# Exploring a minibinder against ClpS

The target is the ATP-dependent Clp protease adaptor protein ClpS from Gammaproteobacteria.

Target sequence: MNFVVYVLESFFAMAPEVAQRIMLEIHNKGEGICGVFSKQIAETKVTCVNDFSKENQHPLICTMQKE

Starting minibinder sequence: MKEKFEIIIFPKKPLPKIIKRIAKKAKGNKIKIEIIKQKEGKYALRISFGDNVYIFRGLSKEELEEIKKNFDKYLKSFGVEYEVEEKEKQ

Structure prediction before any mutation:
Amino acid sequence: MNFVVYVLESFFAMAPEVAQRIMLEIHNKGEGICGVFSKQIAETKVTCVNDFSKENQHPLICTMQKE
Amino acid sequence: MKEKFEIIIFPKKPLPKIIKRIAKKAKGNKIKIEIIKQKEGKYALRISFGDNVYIFRGLSKEELEEIKKNFDKYLKSFGVEYEVEEKEKQ
């Protein structure tokens, strides 16, 4: 079971196949785009993902970029 | 009319790689770095140049300092001018 795949499925509602593809992009290309959201929703998701990753001691960081 | 933000996940190791990429993108621009102190010892970091805006949220003090240190290193290395503004939560 892959932590990154779980995050993508759970926090970004990705289908399993999409989550696995994005997980590979994070690993191989050094980043993965998870979606586009309003400012408030993006802020909430970024905070939740970062907190969850810290709780699980997983080495990822989530950020948001103005489109 | 509402601003839209793209969420991006990076491997935290190597964190310097993410910071270097952002700093490299900023070449030819002046970067504004805003540090926003949040409740309970957490921080937000807003980085903007041209039309680009990156926002880090829910940072611990240690995470904030690591990010600042790497930005300072790479911005100086690339000769990118920047300013830092510290804000309290409003």

Every structure and binding effect described here is a prediction, and nothing has been measured.

## p.Ile7Trp

What happens when p.Ile7Trp puts a large aromatic ring on the binder's first strand?

Result: Predicted affinity falls. Neither the starting design nor this variant has a reliable placement on ClpS, so contacts cannot explain the difference. The starting sequence remains the working design.

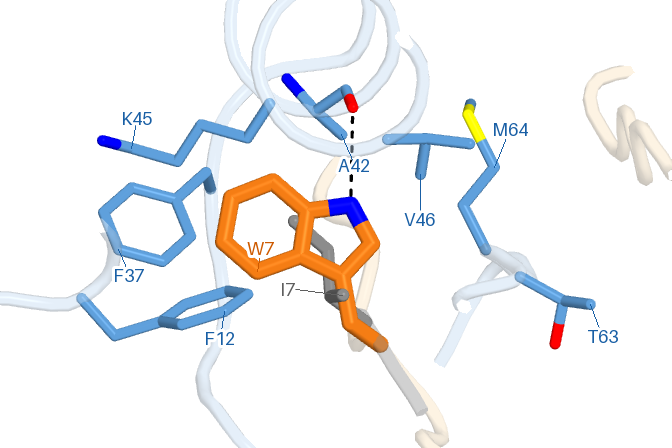
The p.Ile7Trp site with target Phe12, Phe37 and Val46, showing the old side chain in gray, the new one in orange and target residues in blue. Here and below, any dashes link polar atoms that lie close in one sampled model; the description keeps to bonds found in a majority of the models.

## p.Ile8Ser and p.Lys17Arg

How does the binder respond to p.Ile8Ser on that strand and p.Lys17Arg in its first helix?

Result: The modelled interface improves greatly, and a well-defined complex appears. Binder Ser8 rests against target Glu31 and hydrogen-bonds to it, while its backbone pairs with target Thr63. Binder Arg17 only grazes target Lys29 and Gly30. A small hydroxyl plausibly suits an acidic neighbour better than isoleucine does, but neither mutation is tested alone. Both enter the working design.

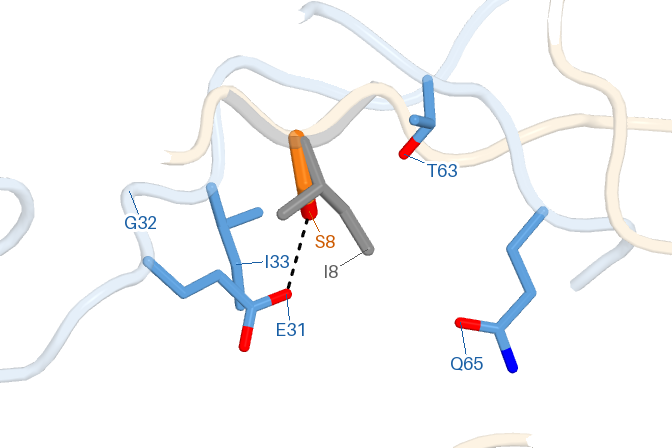
The p.Ile8Ser site with target Glu31, Ile33 and Thr63.

## p.Lys4Met and p.Arg17Glu

What follows when p.Lys4Met removes one positive charge and p.Arg17Glu reverses another?

Result: Predicted affinity falls sharply, and the binder can no longer be placed reliably. In the working design, Lys4 lies against target Val36 and pairs its backbone with target Glu67. The shift toward negative charge may be unwelcome near target Glu31 and Glu67. Neither mutation is kept.

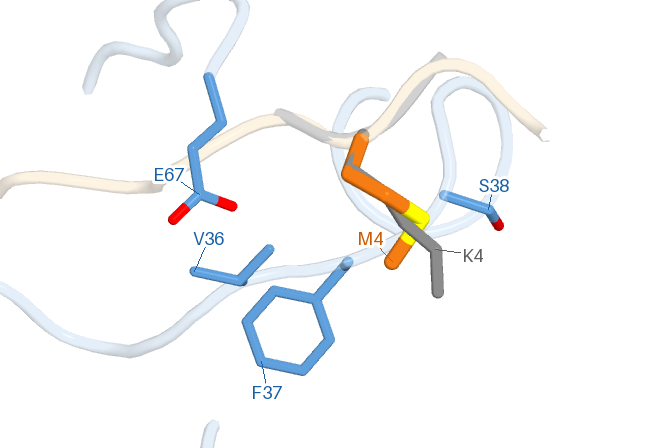
The p.Lys4Met site with target Val36 and Glu67.

## p.Ile7Met and p.Lys12Tyr

How do the flexible chain of p.Ile7Met and the ring of p.Lys12Tyr fare together?

Result: This variant is expected to be a much weaker binder, with no dependable pose, and is dropped. Binder Ile7 normally sits among target Phe12, Phe37, Ala42 and Val46, while binder Lys12 lies on target Pro59 and Leu60. Either replacement could fit poorly.

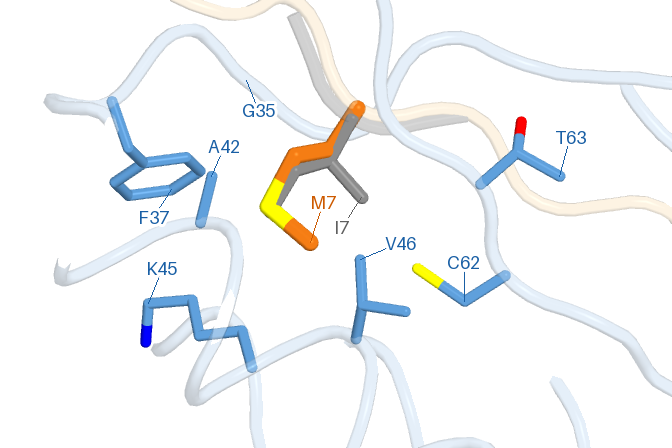
The p.Ile7Met site with target Phe37, Ala42 and Val46.

## p.Phe5Leu and p.Lys12Val

What do two smaller, aliphatic side chains do, as in p.Phe5Leu and p.Lys12Val?

Result: The modelled interface deteriorates severely, leaving the pose uncertain. Binder Phe5 spans target Lys39, Met64, Gln65 and Lys66, a surface that leucine may cover less well, though the valine could also be responsible. The working design stands.

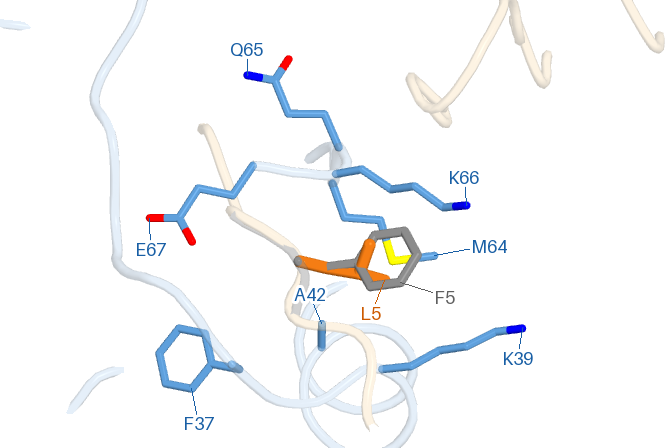
The p.Phe5Leu site with target Lys39, Met64 and Lys66.

## p.Ile9Leu, p.Ile55Glu and p.Arg57Leu

Where does the combination of p.Ile9Leu, p.Ile55Glu and p.Arg57Leu lead?

Result: Predicted affinity falls steeply, and no convincing complex forms. In the working design, Ile9 occupies a hydrophobic patch, Ile55 on the fourth strand pairs with and leans on target Met64, and loop residue Arg57 hydrogen-bonds to target Thr47. Placing a carboxylate against methionine is one possible cost, but the three effects cannot be separated. The variant is discarded.

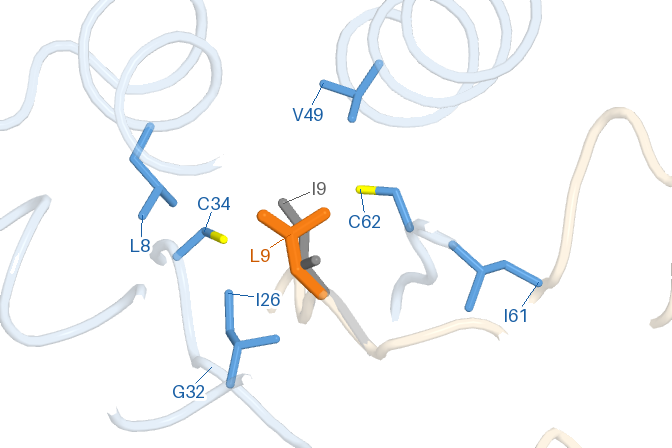
The p.Ile9Leu site with target Leu8, Ile26 and Cys62.

## p.Ile9Leu and p.Lys12Ala

What if p.Ile9Leu is paired instead with p.Lys12Ala?

Result: The variant is expected to be a weaker binder and is not kept. Both positions retain their contacts, with binder Leu9 adding target Leu8 and binder Ala12 adding target Ile61. The cost may lie elsewhere: binder Arg46 approaches the like-charged target Lys39, and binder Arg57 loses its backbone hydrogen bond to target Asn50.

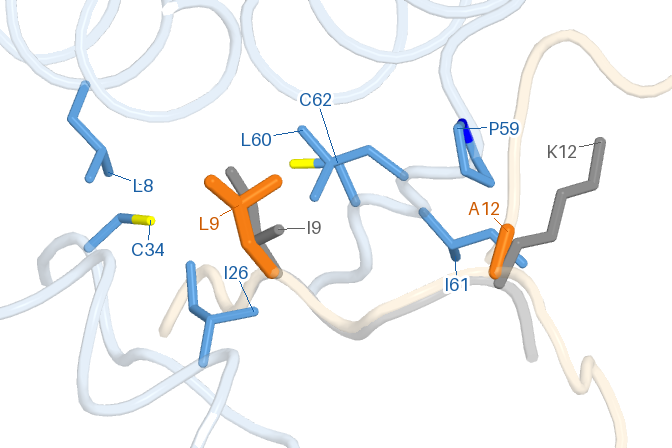
The p.Ile9Leu and p.Lys12Ala sites with target Leu8, Pro59 and Ile61.

## p.Leu59Arg and p.Glu63Tyr

What comes of p.Leu59Arg in a binder loop and p.Glu63Tyr in the second helix?

Result: The modelled interface deteriorates. Binder Arg59 hydrogen-bonds to the backbone of target His58 and Leu60, and binder Tyr63 to that of target Pro59. However, the salt bridge from binder Glu63 to target Lys54 disappears, as does the backbone bond from binder Lys12 to target Pro59. The new bonds apparently fail to repay these losses, and both mutations are dropped.

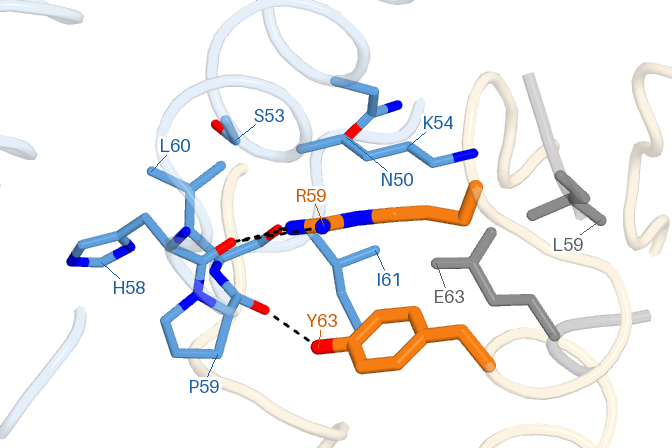
The p.Leu59Arg and p.Glu63Tyr sites with target Lys54, His58, Pro59 and Leu60.

## p.Val53Glu

How does the charge that p.Val53Glu adds to the fourth strand affect the design?

Result: Predicted affinity falls. Like valine, binder Glu53 lies against target Lys66 and pairs with its backbone, but it forms no salt bridge. The unchanged contacts leave the loss unexplained, although valine's greater preference for strands may matter. Valine stays.

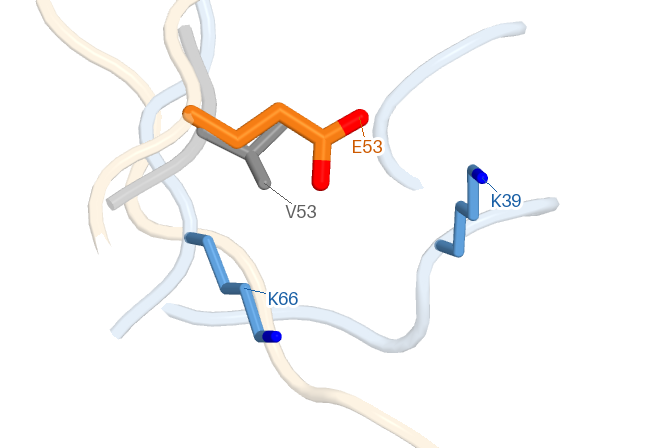
The p.Val53Glu site with target Lys39 and Lys66.

## p.Phe10Pro, p.Arg17His and p.Asp51Asn

What is the joint effect of p.Phe10Pro, p.Arg17His and p.Asp51Asn?

Result: The modelled interface deteriorates drastically, and the variant, lacking a settled pose, is set aside. Binder Phe10 covers target Glu31 and Thr63 and pairs its backbone with target Ile61. Proline has neither an aromatic ring nor an amide hydrogen, making it the likeliest cause, since binder Arg17 and Asp51 make only glancing contact.

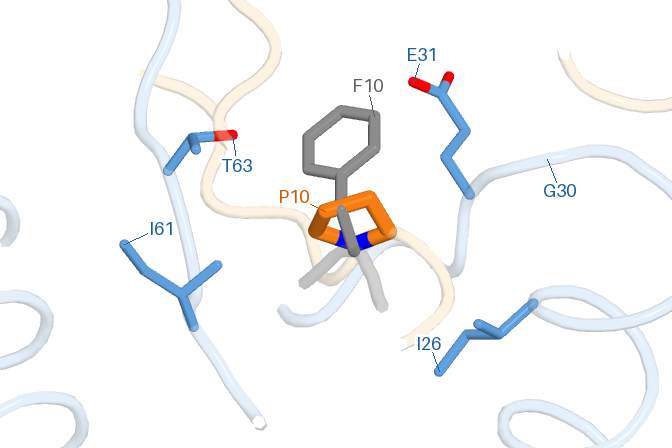
The p.Phe10Pro site with target Glu31, Ile61 and Thr63.

## p.Arg17Lys and p.Tyr54Leu

What happens when p.Arg17Lys restores the original lysine alongside p.Tyr54Leu?

Result: Predicted affinity falls a long way, and the binder's position becomes unclear. Binder Tyr54 rests on target Gln65 and hydrogen-bonds to it, a bond leucine's side chain cannot make. Losing the arginine may contribute too, and the working design keeps both residues.

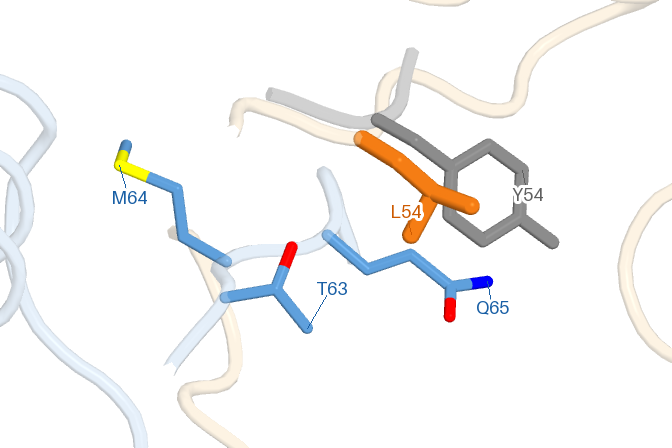
The p.Tyr54Leu site with target Thr63, Met64 and Gln65.

## p.Ile9Leu

What does p.Ile9Leu do by itself?

Result: It is expected to give a weaker binder, so isoleucine stays. Binder Leu9 still touches target Ile26, Cys34, Leu60 and Cys62 and adds target Leu8, so no lost contact accounts for the decline. Isoleucine's branching next to the backbone may suit this strand better.

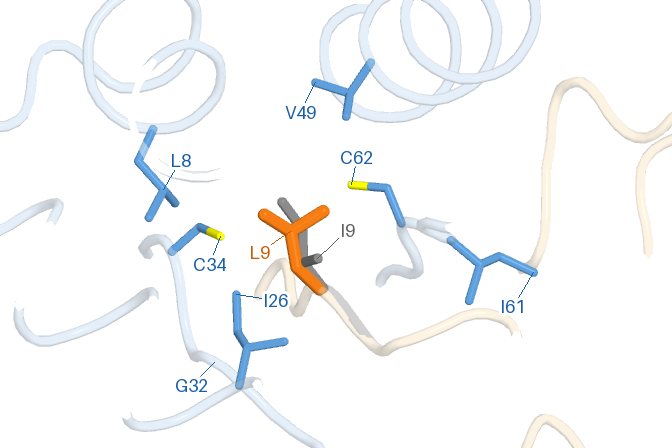
The p.Ile9Leu site with target Leu8, Ile26, Cys34 and Cys62.

## p.Lys4Asp, p.Glu6Leu and p.Lys42Gln

How does the binder take the rearranged charges of p.Lys4Asp, p.Glu6Leu and p.Lys42Gln?

Result: The modelled interface deteriorates badly, with no trustworthy pose left. Replacing binder Glu6 should relieve repulsion from target Glu31 and Glu67. Yet binder Asp4 puts a new acid at the position paired with target Glu67, and binder Gln42 cannot preserve lysine's salt bridge to target Asp51. These costs may dominate, and none of the mutations is kept.

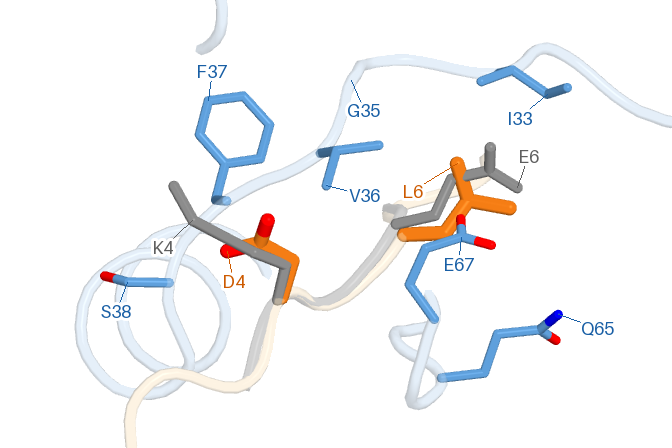
The p.Glu6Leu and p.Lys4Asp sites with target Ile33, Val36 and Glu67.

## p.Ser8Asn, p.Phe10Tyr and p.Leu59Asp

What do the polar groups of p.Ser8Asn, p.Phe10Tyr and p.Leu59Asp bring?

Result: Predicted affinity falls. Binder Asn8 loses serine's contact with target Glu31, while binder Tyr10 keeps phenylalanine's partners. Binder Asp59 gains a salt bridge to target Lys54 but sits near target Asp51, and binder Arg57 lets go of target Glu43 and Asn50. Repulsion and lost contacts may outweigh the bridge. The working design is unchanged.

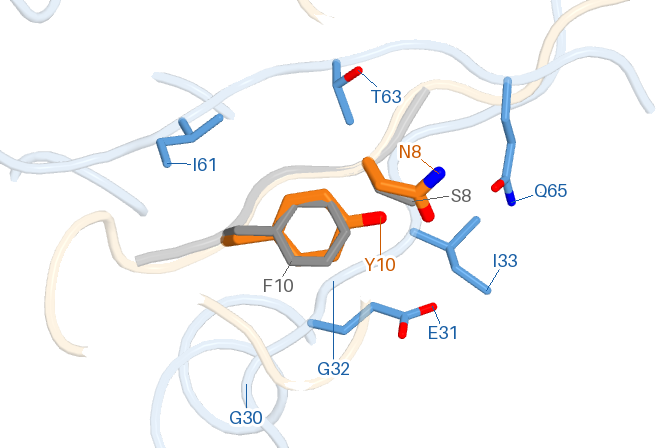
The p.Phe10Tyr and p.Ser8Asn sites with target Glu31, Ile61 and Thr63.

## p.Arg21Lys

What changes when p.Arg21Lys exchanges one positive side chain for another in the first helix?

Result: Predicted affinity rises, and Lys21 joins the working design. Both residues form a salt bridge with target Glu31, so the contacts do not reveal why lysine is preferred.

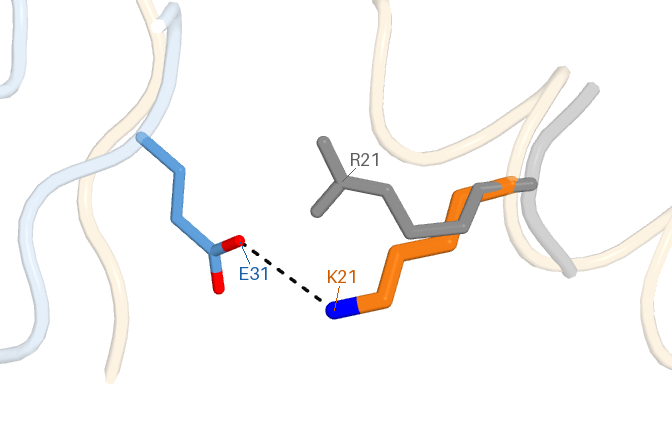
The p.Arg21Lys site with target Glu31.

## p.Glu6Gln and p.Ile9Trp

How does the first strand handle the neutral amide of p.Glu6Gln and the ring of p.Ile9Trp?

Result: This variant is expected to be a weaker binder and is dropped. Binder Gln6 sheds its repulsions, and binder Trp9 reaches new target residues, including Phe3, Val4, Val7 and Val49. However, it loses target Cys34, and binder Lys42 comes close to target Lys54. Tryptophan's wider reach may reflect crowding more than a good fit.

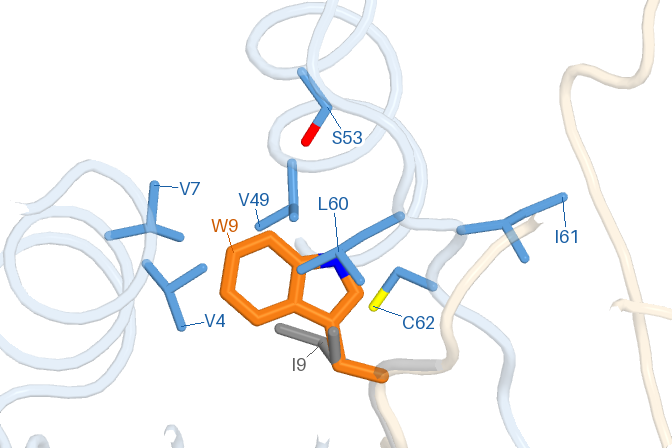
The p.Ile9Trp site with target Val4, Val7 and Val49.

## p.Ile7Met, p.Ile9Trp and p.Lys21Asn

What if p.Ile9Trp comes with p.Ile7Met and p.Lys21Asn?

Result: Predicted affinity falls heavily, and no clear pose survives. Two of the strand's hydrophobic anchors change shape at once, and binder Asn21 lacks the charge for a salt bridge to target Glu31. Any of these could contribute, and the working design stands.

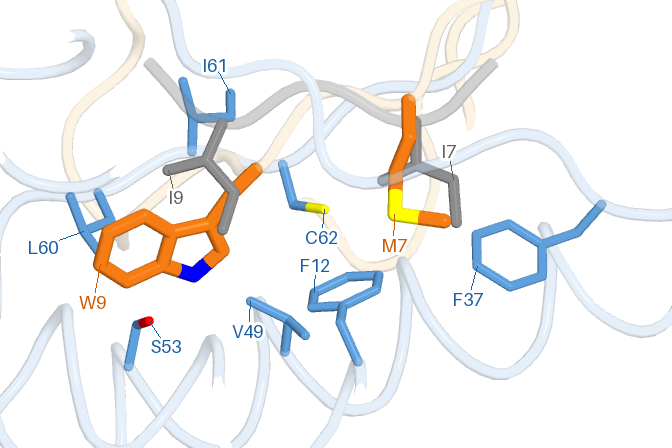
The p.Ile7Met and p.Ile9Trp sites, with the variant laid onto the earlier design's pose, beside target Phe12, Phe37 and Leu60.

## p.Ile7Val, p.Pro14Glu and p.Arg57Leu

How do p.Ile7Val in the strand, p.Pro14Glu in the helix and p.Arg57Leu in a loop act together?

Result: The modelled interface improves greatly, and all three enter the working design. Binder Val7 gives up packing against target Cys34 and Lys45 but keeps target Phe12, Phe37, Ala42 and Val46, along with its backbone pairing. Binder Leu57 adds contact with target Val46, and binder Glu14 meets target Gly30, where proline had no steady partner.

Elsewhere, binder Arg17 bonds to the backbone of target Gly30, and binder Ile9 and Phe10 reach target Leu8 and Ile61, respectively. Target Glu31 loses both its bond to binder Ser8 and its repulsion with binder Glu6. The binder may be seating more snugly, but no single mutation can take the credit. Evidently p.Arg57Leu, earlier part of a discarded variant, is acceptable in this setting.

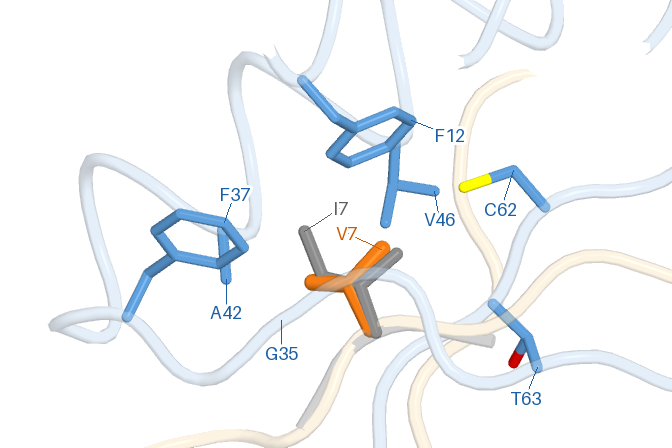
The p.Ile7Val site with target Phe12, Phe37, Ala42 and Val46.

## p.Phe56Tyr

What does the hydroxyl of p.Phe56Tyr do on the fourth strand?

Result: Predicted affinity is essentially unchanged. Binder Tyr56 still lies on target Thr63 and also touches target Ile61, but makes no hydrogen bond to ClpS, which may explain the lack of benefit. Phenylalanine stays.

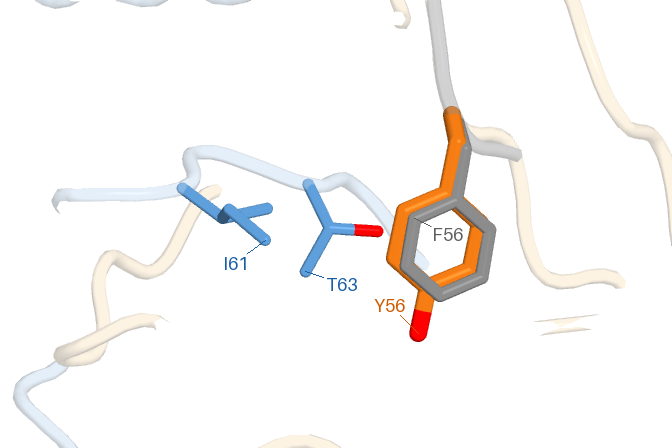
The p.Phe56Tyr site with target Ile61 and Thr63.

## The resulting design and what ClpS asks of a binder

The best design overall carries p.Ile7Val, p.Ile8Ser, p.Pro14Glu, p.Lys17Arg, p.Arg21Lys and p.Arg57Leu, and is expected to be a far stronger binder than the start.

Final sequence: MKEKFEVSIFPKKELPRIIKKIAKKAKGNKIKIEIIKQKEGKYALRISFGDNVYIFLGLSKEELEEIKKNFDKYLKSFGVEYEVEEKEKQ

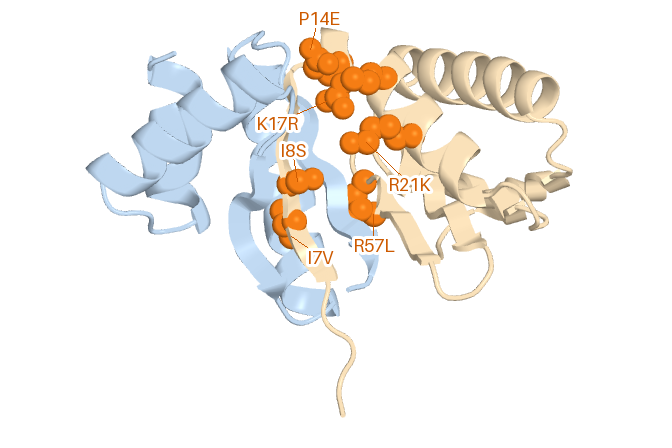
The whole final complex, with the target in pale blue, the binder in pale orange and side chains that differ from the start as orange spheres.

The predictions favor a binder whose first strand pairs its backbone with ClpS on both sides, along target Gly32 to Phe37 and Ile61 to Glu67. On that strand they favor aromatic rings at binder positions 5 and 10, a small polar serine at 8, and compact, beta-branched hydrophobic residues at 7 and 9. Binder Val53, Tyr54, Ile55 and Leu57 extend the interface, while position 56 accepts either phenylalanine or tyrosine.

Around this core, the favored design pairs binder Lys21 with target Glu31, binder Lys42 with target Asp51, binder Glu63 with target Lys54 and binder Glu3 with target Lys66. Binder Glu14 and Arg17 meet the target loop at Gly30.

The predictions disfavor leucine at binder position 9 and glutamate at 53. Less certainly, because the evidence comes from combined mutations, they argue against methionine at 7, tryptophan at 9, proline at 10, an acid at 55, replacing Lys4 or Lys12, and removing the salt bridges tested. Tryptophan at 7 is also disfavored in the starting design. Overall, they favor preserving strand pairing and side-chain fit over simply adding contacts.